Mutating a minibinder against a DUF1840 protein

The target is a DUF1840 domain-containing protein from Comamonadaceae.

Target sequence: MLYKFKSKVASDVIMLEPNGRQILALWGRTGEESLRKGILLAADMPVAISALEEAIAKEEAQRAQAALEAQEKGEDTTPTGVSLRQRATPLLDMARRSMAAGKDITWGV

Starting binder sequence: GLRMSKKGARKFLQLQLEEYGKSMGLSEKEKERKIDFALKDYKPKDMDEEEAREEIVKLADKIGIFLNSKKLDEAYEIFSAIAKSQ

Co-folded model of the target and the binder:
């Protein structure tokens, strides 16, 4: 199952279900109905953007600490996998454009 | 249905990185490393169109490429053409 996030002022954003659920949880959507479909109102964009930015900063701090610990042990510090910043950036861009234009973001509708 | 070999999946990802990877600033060696990592556990399977579209999004995600609906439609046409050429 793929998520499709839509706004009238941006190209849609397609995400794998686990990634979309992670983002929606950061936006306070934890019930199955709200995970399946919903709306983020333009008035709520500042809070939603801040939630994403905070989660990204937390993951980056956690990864930086893990890399330091691996380096101290002489282990491989090569980054693996895609970060939350990479996955969330298209939605951050959509949310910022939507906020500026007074438009909502929807999914599942 | 479609079935994509590992060689075909590699060609598909090389094309995706060439098309959308410009902003990543990757050398050719770095592109191949990302593809190797994305495909290390890859196993071909039979897919209908919906399953193929999900597979495309999954493969693109592994190399850090994020598609909208139009780009997914285009990617599906390329993916299908490669699979049929095998």

All structures and binding effects described here are computed predictions, not laboratory measurements.

Q: What happens when binder Pro44 changes to Ala and Glu54 to Tyr?

A: The variant is a better predicted binder and becomes the baseline. On helix 3, Glu54 touched target Leu2 and hydrogen-bonded to the backbone of target Met1. Tyr54 gives up that bond but lies against Met1, Leu2 and Leu16, a greasy patch that plausibly suits a ring better than a charge. Loop position 44 has no lasting target contact either way, though it may share the credit.

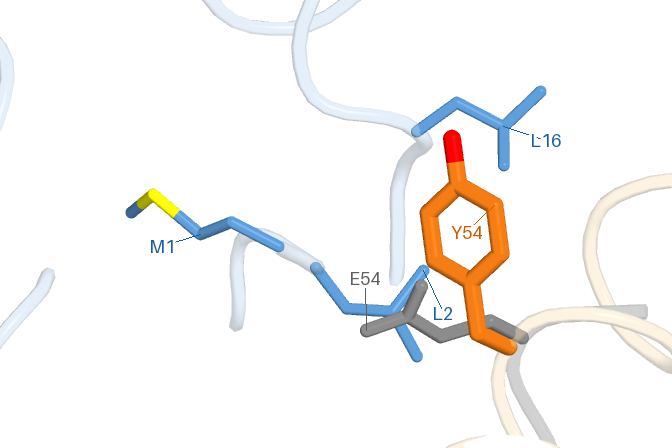
Glu54 to Tyr beside target Met1, Leu2 and Leu16, with the old side chain gray, the new one orange and target residues blue. Dashes in these pictures mark polar contacts in a single prediction; the text goes by what most predictions agree on, which may be fewer bonds.

Q: How does the binder fare with Asn68 to Asp and Leu72 to Val?

A: Computed binding goes down sharply. Loop residue Asn68 touched target Ser11 and Asp12, whereas Asp68 keeps only Ser11, perhaps repelled by Asp12. On helix 4, the shorter Val72 hardly reaches target Ile14, which Leu72 covered. Binder Leu67 also loses its backbone hydrogen bond to Ile14, and binder Ser69 its bond to target Lys4.

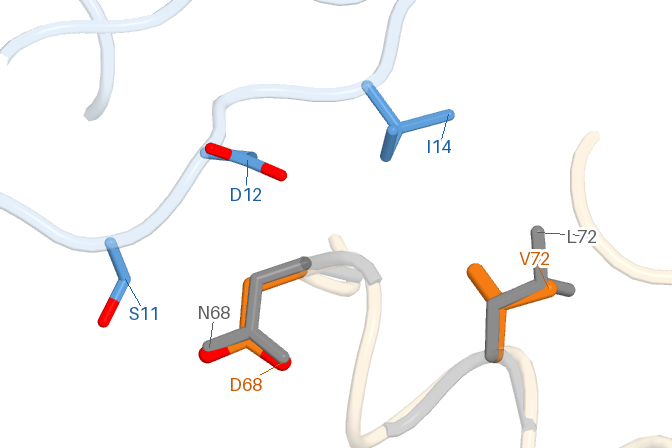
Asn68 to Asp and Leu72 to Val, near target Ser11, Asp12 and Ile14.

Q: What about Leu67 to Lys with Asn68 to Glu in the binder's loop?

A: This ranks far worse, and the binder cannot be placed reliably. In the baseline, this stretch bonds backbone to backbone with target Ile14 and touches target Ser11 and Asp12. An acid near Asp12 may again be the trouble, but Lys67 could also unsettle the loop.

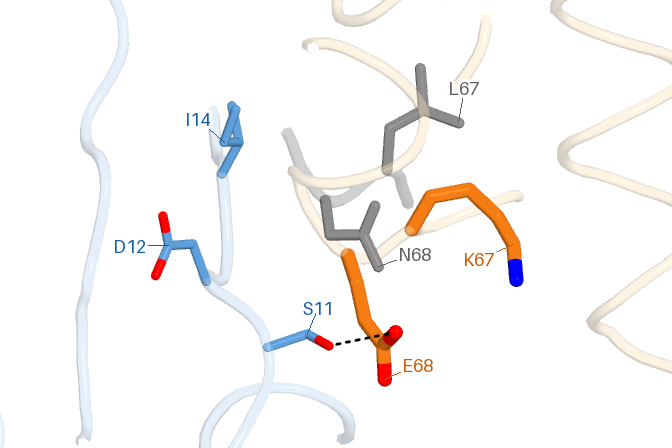
Leu67 to Lys and Asn68 to Glu, near target Ser11, Asp12 and Ile14.

Q: What follows from binder Tyr54 to Trp and Ser69 to Ala?

A: The pair is computed to be highly unfavorable, leaving no trustworthy model of the complex. Ala lacks the hydroxyl with which Ser69, on helix 4, hydrogen-bonds to target Lys4 and Asp12. Trp may also be too bulky where Tyr54 met target Met1, Leu2 and Leu16.

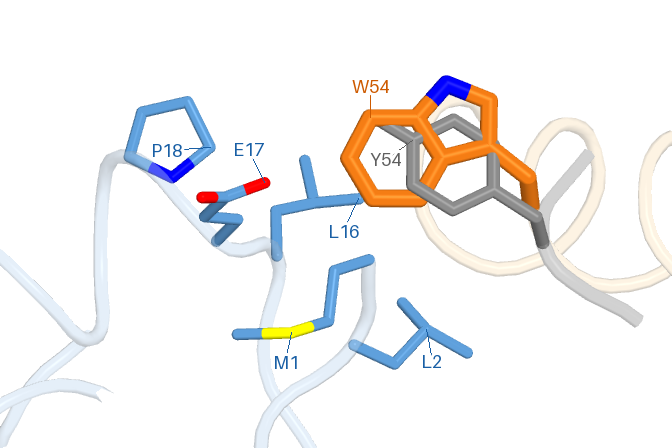
Tyr54 to Trp, near target Met1, Leu2 and Leu16.

Q: How do binder Arg53 to Ile, Val57 to Glu and Asn68 to Asp act together?

A: They give a much poorer predicted binder whose position is uncertain. On helix 3, Arg53 only grazed target Leu2, but Val57 nestled among target Leu2, Ile14 and Leu16. Burying a charge there would probably be costly, and Asp68 again brings an acid toward target Asp12.

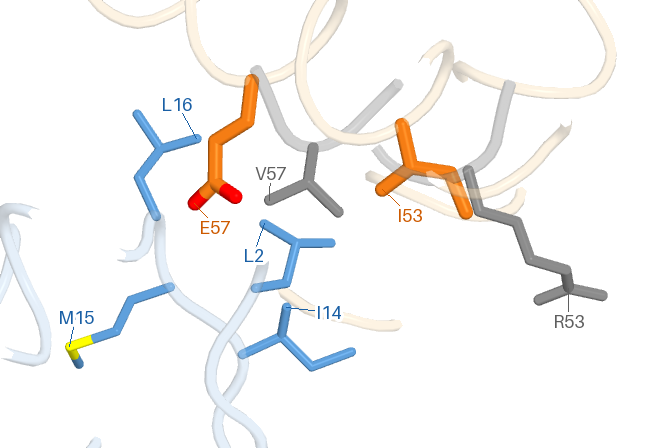
Arg53 to Ile and Val57 to Glu, near target Leu2, Ile14 and Leu16.

Q: What is the effect of binder Arg33 to Lys and Phe66 to Ile?

A: Computed binding goes up, and both mutations join the baseline. Loop residue Phe66 rested on Gln86, Arg87 and Pro90 of a target helix, and Ile66 keeps only Arg87 and Pro90. A compact, branched side chain may fit more comfortably, though the contacts alone don't explain the gain. Position 33, on helix 2, makes no persistent contact before or after.

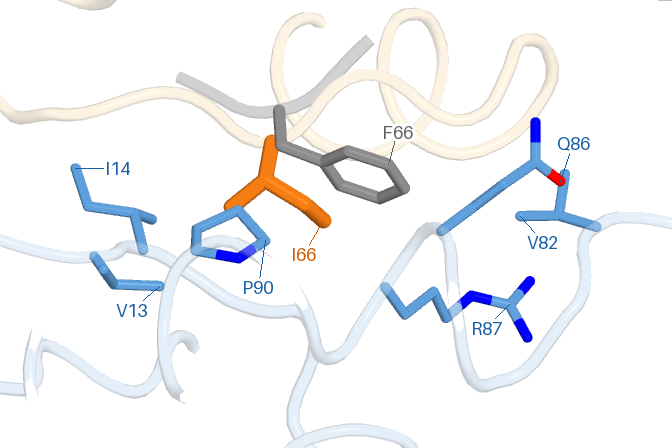
Phe66 to Ile, near target Gln86, Arg87 and Pro90.

Q: Where do binder Tyr54 to Phe and Gly64 to His lead?

A: The variant ranks much worse. Phe54 touches target Leu2 and Leu16 just as the baseline's Tyr does. In the loop, Gly64 skimmed target Val82 and Gln86; His64 presses on Val82, and binder Ile66 loses target Arg87. The loop may need glycine's small size or flexibility, although the missing Tyr hydroxyl could also matter.

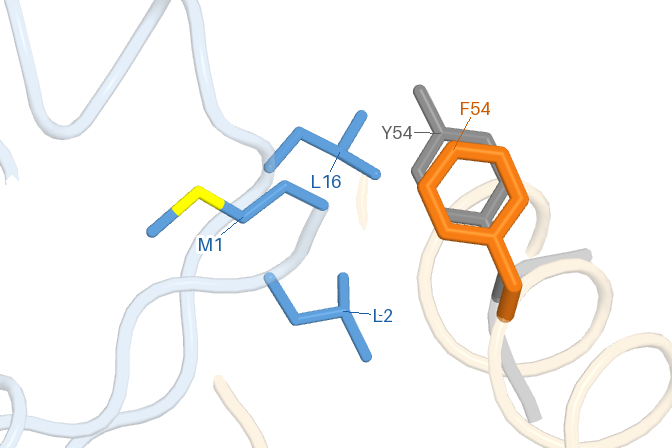
Tyr54 to Phe, near target Met1, Leu2 and Leu16.

Q: What do Lys58 to Tyr and Asp61 to Leu do on the binder's helix 3?

A: They are predicted to destabilize the complex greatly. Tyr58 leans on target Leu16, which Lys58 only brushed. Leu61 touches target Leu16, Val82 and Arg87 but cannot make Asp61's hydrogen bond to target Asn19 or its salt bridge to Arg87. Binder Ile66 also leaves target Arg87 and Pro90. Added hydrophobic contact seems a poor trade for those polar links.

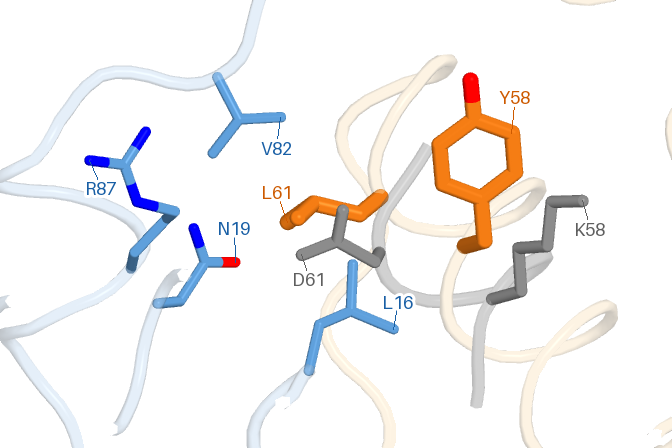
Lys58 to Tyr and Asp61 to Leu, near target Leu16, Asn19, Val82 and Arg87.

Q: And binder Val57 to Leu with Lys58 to Arg?

A: Computed binding falls steeply. Leu57 keeps target Leu2 and Ile14 but loses Val57's contact with Leu16, while Arg58, like Lys, scarcely meets Leu16. Both changes are chemically mild, which suggests that shape matters at 57 as well as greasiness.

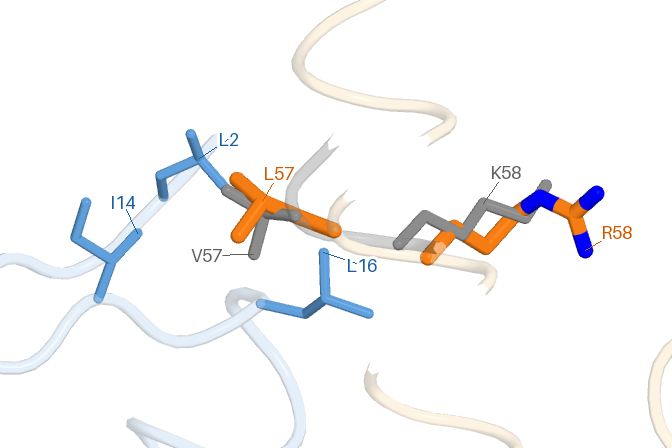
Val57 to Leu and Lys58 to Arg, near target Leu2, Ile14 and Leu16.

Q: How does binder Ile66 to Tyr combine with Ser69 to Ala?

A: The result is a far poorer predicted binder. Tyr66 keeps target Pro90 and hydrogen-bonds to the backbone of target Ile14, but gives up target Arg87, and binder Leu67 loses its own backbone bond to Ile14. Ala69 forfeits the bonds to target Lys4 and Asp12. Both variants carrying Ala69 fare badly, hinting that the serine's hydroxyl matters.

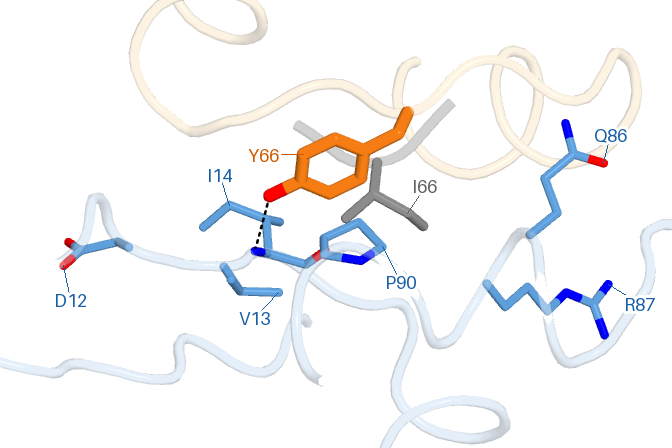
Ile66 to Tyr, near target Ile14, Arg87 and Pro90.

Q: What comes of binder Asp61 to Glu, Asn68 to Thr and Leu72 to Asp?

A: This set ranks far below the baseline. Glu61 keeps its charge, yet the longer side chain bonds to the backbone of target Leu16 and loses Asp61's links to target Arg87 and, apart from a touch, Asn19. Thr68 loses target Asp12, and Asp72 sets a charge against hydrophobic target Ile14. Any of these could contribute.

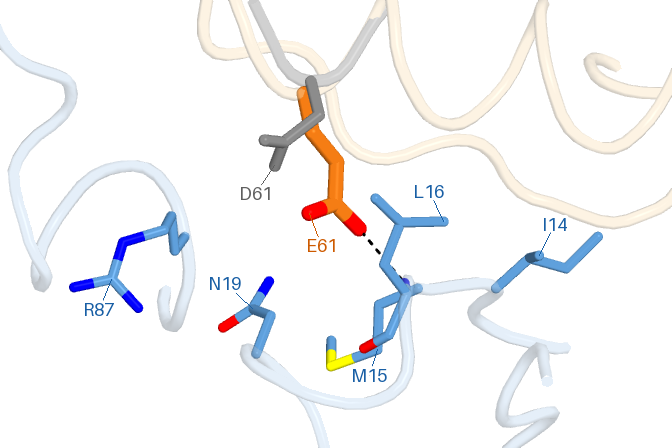
Asp61 to Glu, near target Met15, Leu16, Asn19 and Arg87.

Q: What if binder Leu15 changes to Lys and Ile66 returns to Phe?

A: Computed binding goes down. Phe66 regains target Gln86 alongside Arg87 and Pro90, while position 15, on helix 1, has no stable target contact with either residue. This agrees with the earlier hint that Ile suits position 66 despite touching less, though Lys15 is not ruled out.

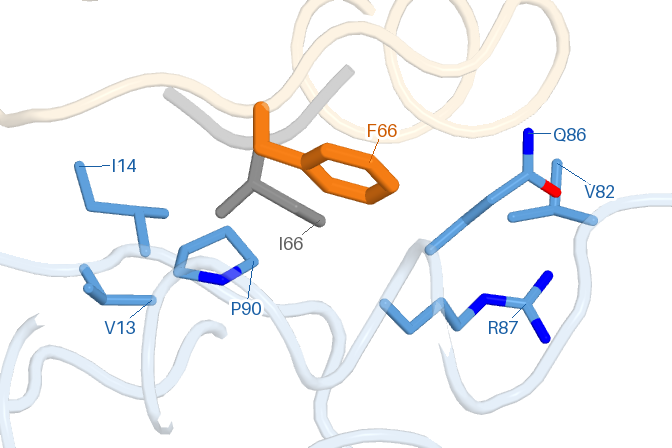
Ile66 to Phe, near target Gln86, Arg87 and Pro90.

Q: How do binder Val57 to Tyr and Asp61 to Gln perform?

A: They are computed to be strongly unfavorable. Tyr57 keeps valine's partners, adds target Met15 and bonds to the backbone of target Ile14, while binder Leu67 loses its bond there. Neutral Gln61 still hydrogen-bonds to target Asn19 but forms no salt bridge with target Arg87. New contacts elsewhere, including a salt bridge from binder Lys33 to target Asp76, apparently do not compensate.

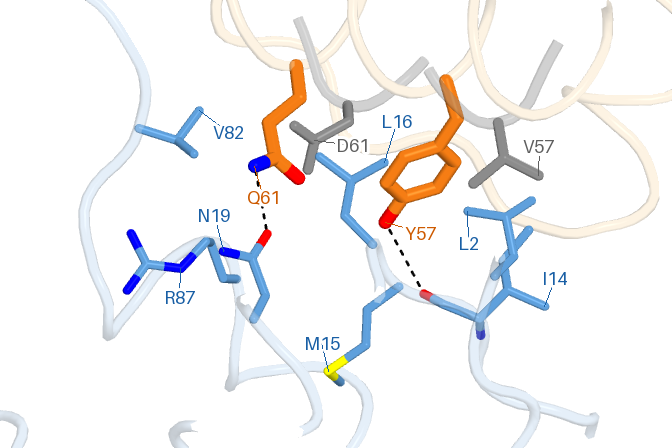
Val57 to Tyr and Asp61 to Gln, near target Ile14, Met15, Asn19 and Arg87.

Q: What happens with binder Asp61 to Asn, Leu67 to Tyr and Ser69 to Arg?

A: The variant ranks far worse, with no dependable bound arrangement. Asn61 lacks the charge that paired with target Arg87, and Tyr67 adds bulk to the loop bonded to target Ile14. Arg69 might attract target Asp12, but it is much longer than Ser and could repel target Lys4.

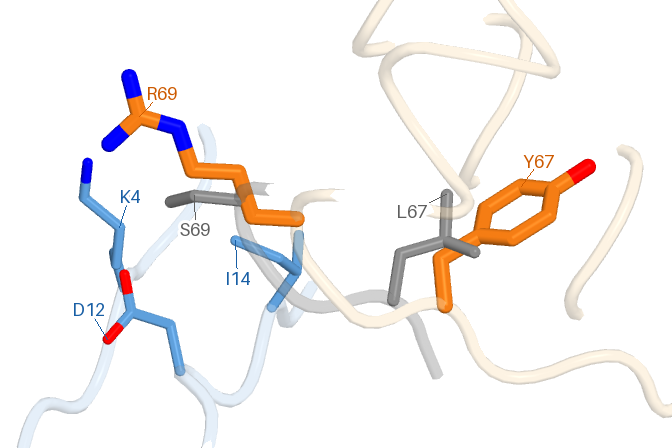
Leu67 to Tyr and Ser69 to Arg, near target Lys4, Asp12 and Ile14.

Q: What about binder Asp61 to Gly with Leu67 to Lys?

A: Computed binding drops heavily, and where the binder sits is unclear. Gly offers no side chain to target Asn19 or Arg87 and tends to loosen helices. Leu67's bond to target Ile14 uses only backbone, so any harm from Lys67 may come through the loop's shape.

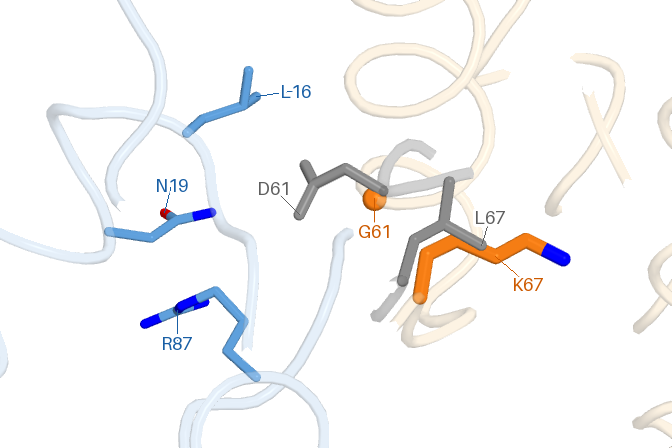
Asp61 to Gly and Leu67 to Lys, near target Leu16, Asn19 and Arg87.

Q: How does the binder respond to Asp61 to Glu, Leu67 to Ile and Lys70 to Asp?

A: Together they are predicted to destabilize the complex severely. Ile67 preserves the backbone bond to target Ile14, and position 70, on helix 4, has no regular target contact either way. Glu61 again bonds to the backbone of target Leu16 instead of to Asn19 and Arg87, suggesting that length matters here as well as charge. Binder Asn68 also loses target Asp12.

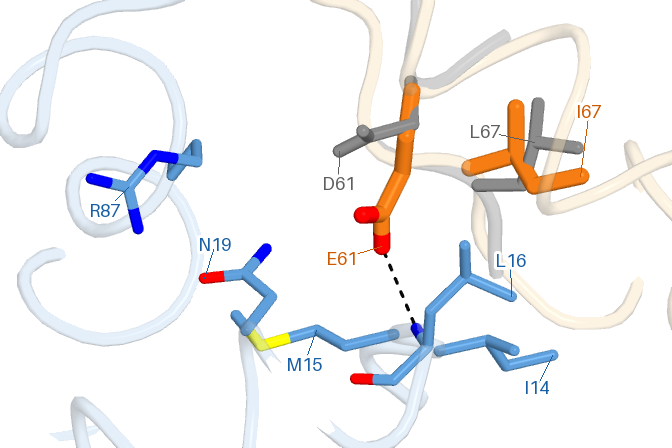
Asp61 to Glu and Leu67 to Ile, near target Ile14, Leu16, Asn19 and Arg87.

Q: What results from binder Leu15 to Lys, Ser23 to Gly and Ala60 to Asn?

A: The variant ranks better, and all three mutations are kept. Positions 15 and 23 on helix 1 and 60 on helix 3 make no sustained target contact before or after, so contacts don't explain the gain. Lys15's presence here makes Phe66 the likelier cause of the earlier decline when those two were paired.

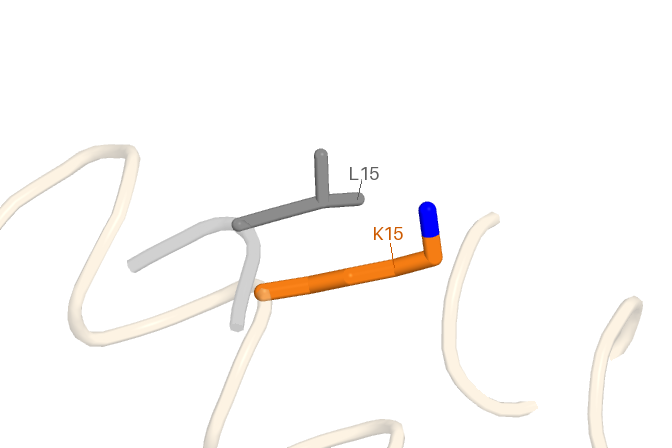
Leu15 to Lys, with no target residue close enough to be drawn.

That variant is the best overall, a far better predicted binder than the start, with a confidently modelled interface. It carries Leu15 to Lys, Ser23 to Gly, Arg33 to Lys, Pro44 to Ala, Glu54 to Tyr, Ala60 to Asn and Phe66 to Ile.

Final binder sequence: GLRMSKKGARKFLQKQLEEYGKGMGLSEKEKEKKIDFALKDYKAKDMDEEEARYEIVKLNDKIGIILNSKKLDEAYEIFSAIAKSQ

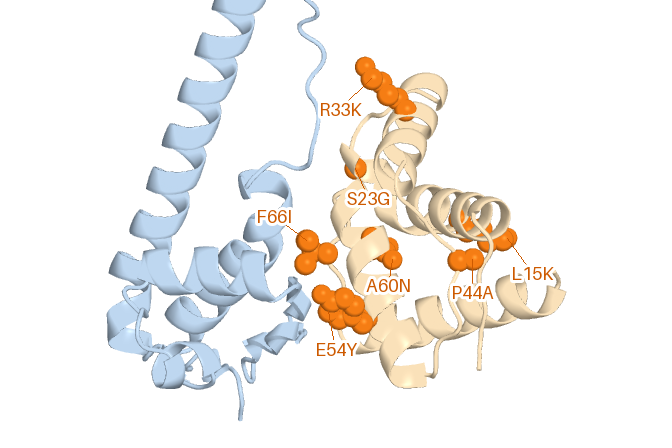
The final complex, with the target pale blue, the binder pale orange and side chains that differ from the start as orange spheres.

Since mutations always came in groups, preferences at single positions are inferences. The predictions favor hydrophobic cover for the target's strand residues: binder Tyr54 over Leu2 and Leu16, compact Val57 among Leu2, Ile14 and Leu16, and Leu72 against Ile14. They also favor Ile66 over an aromatic ring against target Arg87 and Pro90.

Among polar contacts, they favor the short, charged Asp61 for target Asn19 and Arg87, the small hydroxyl of Ser69 for target Lys4 and Asp12, and neutral Asn68 beside target Ser11 and Asp12. The binder's loop appears best left with Gly64 and with Leu67 bonded backbone to backbone with target Ile14. The predictions argue against acids at binder positions 57, 68 and 72, extra bulk at 57, and trading the bonds of Asp61 or Ser69 for broader contact.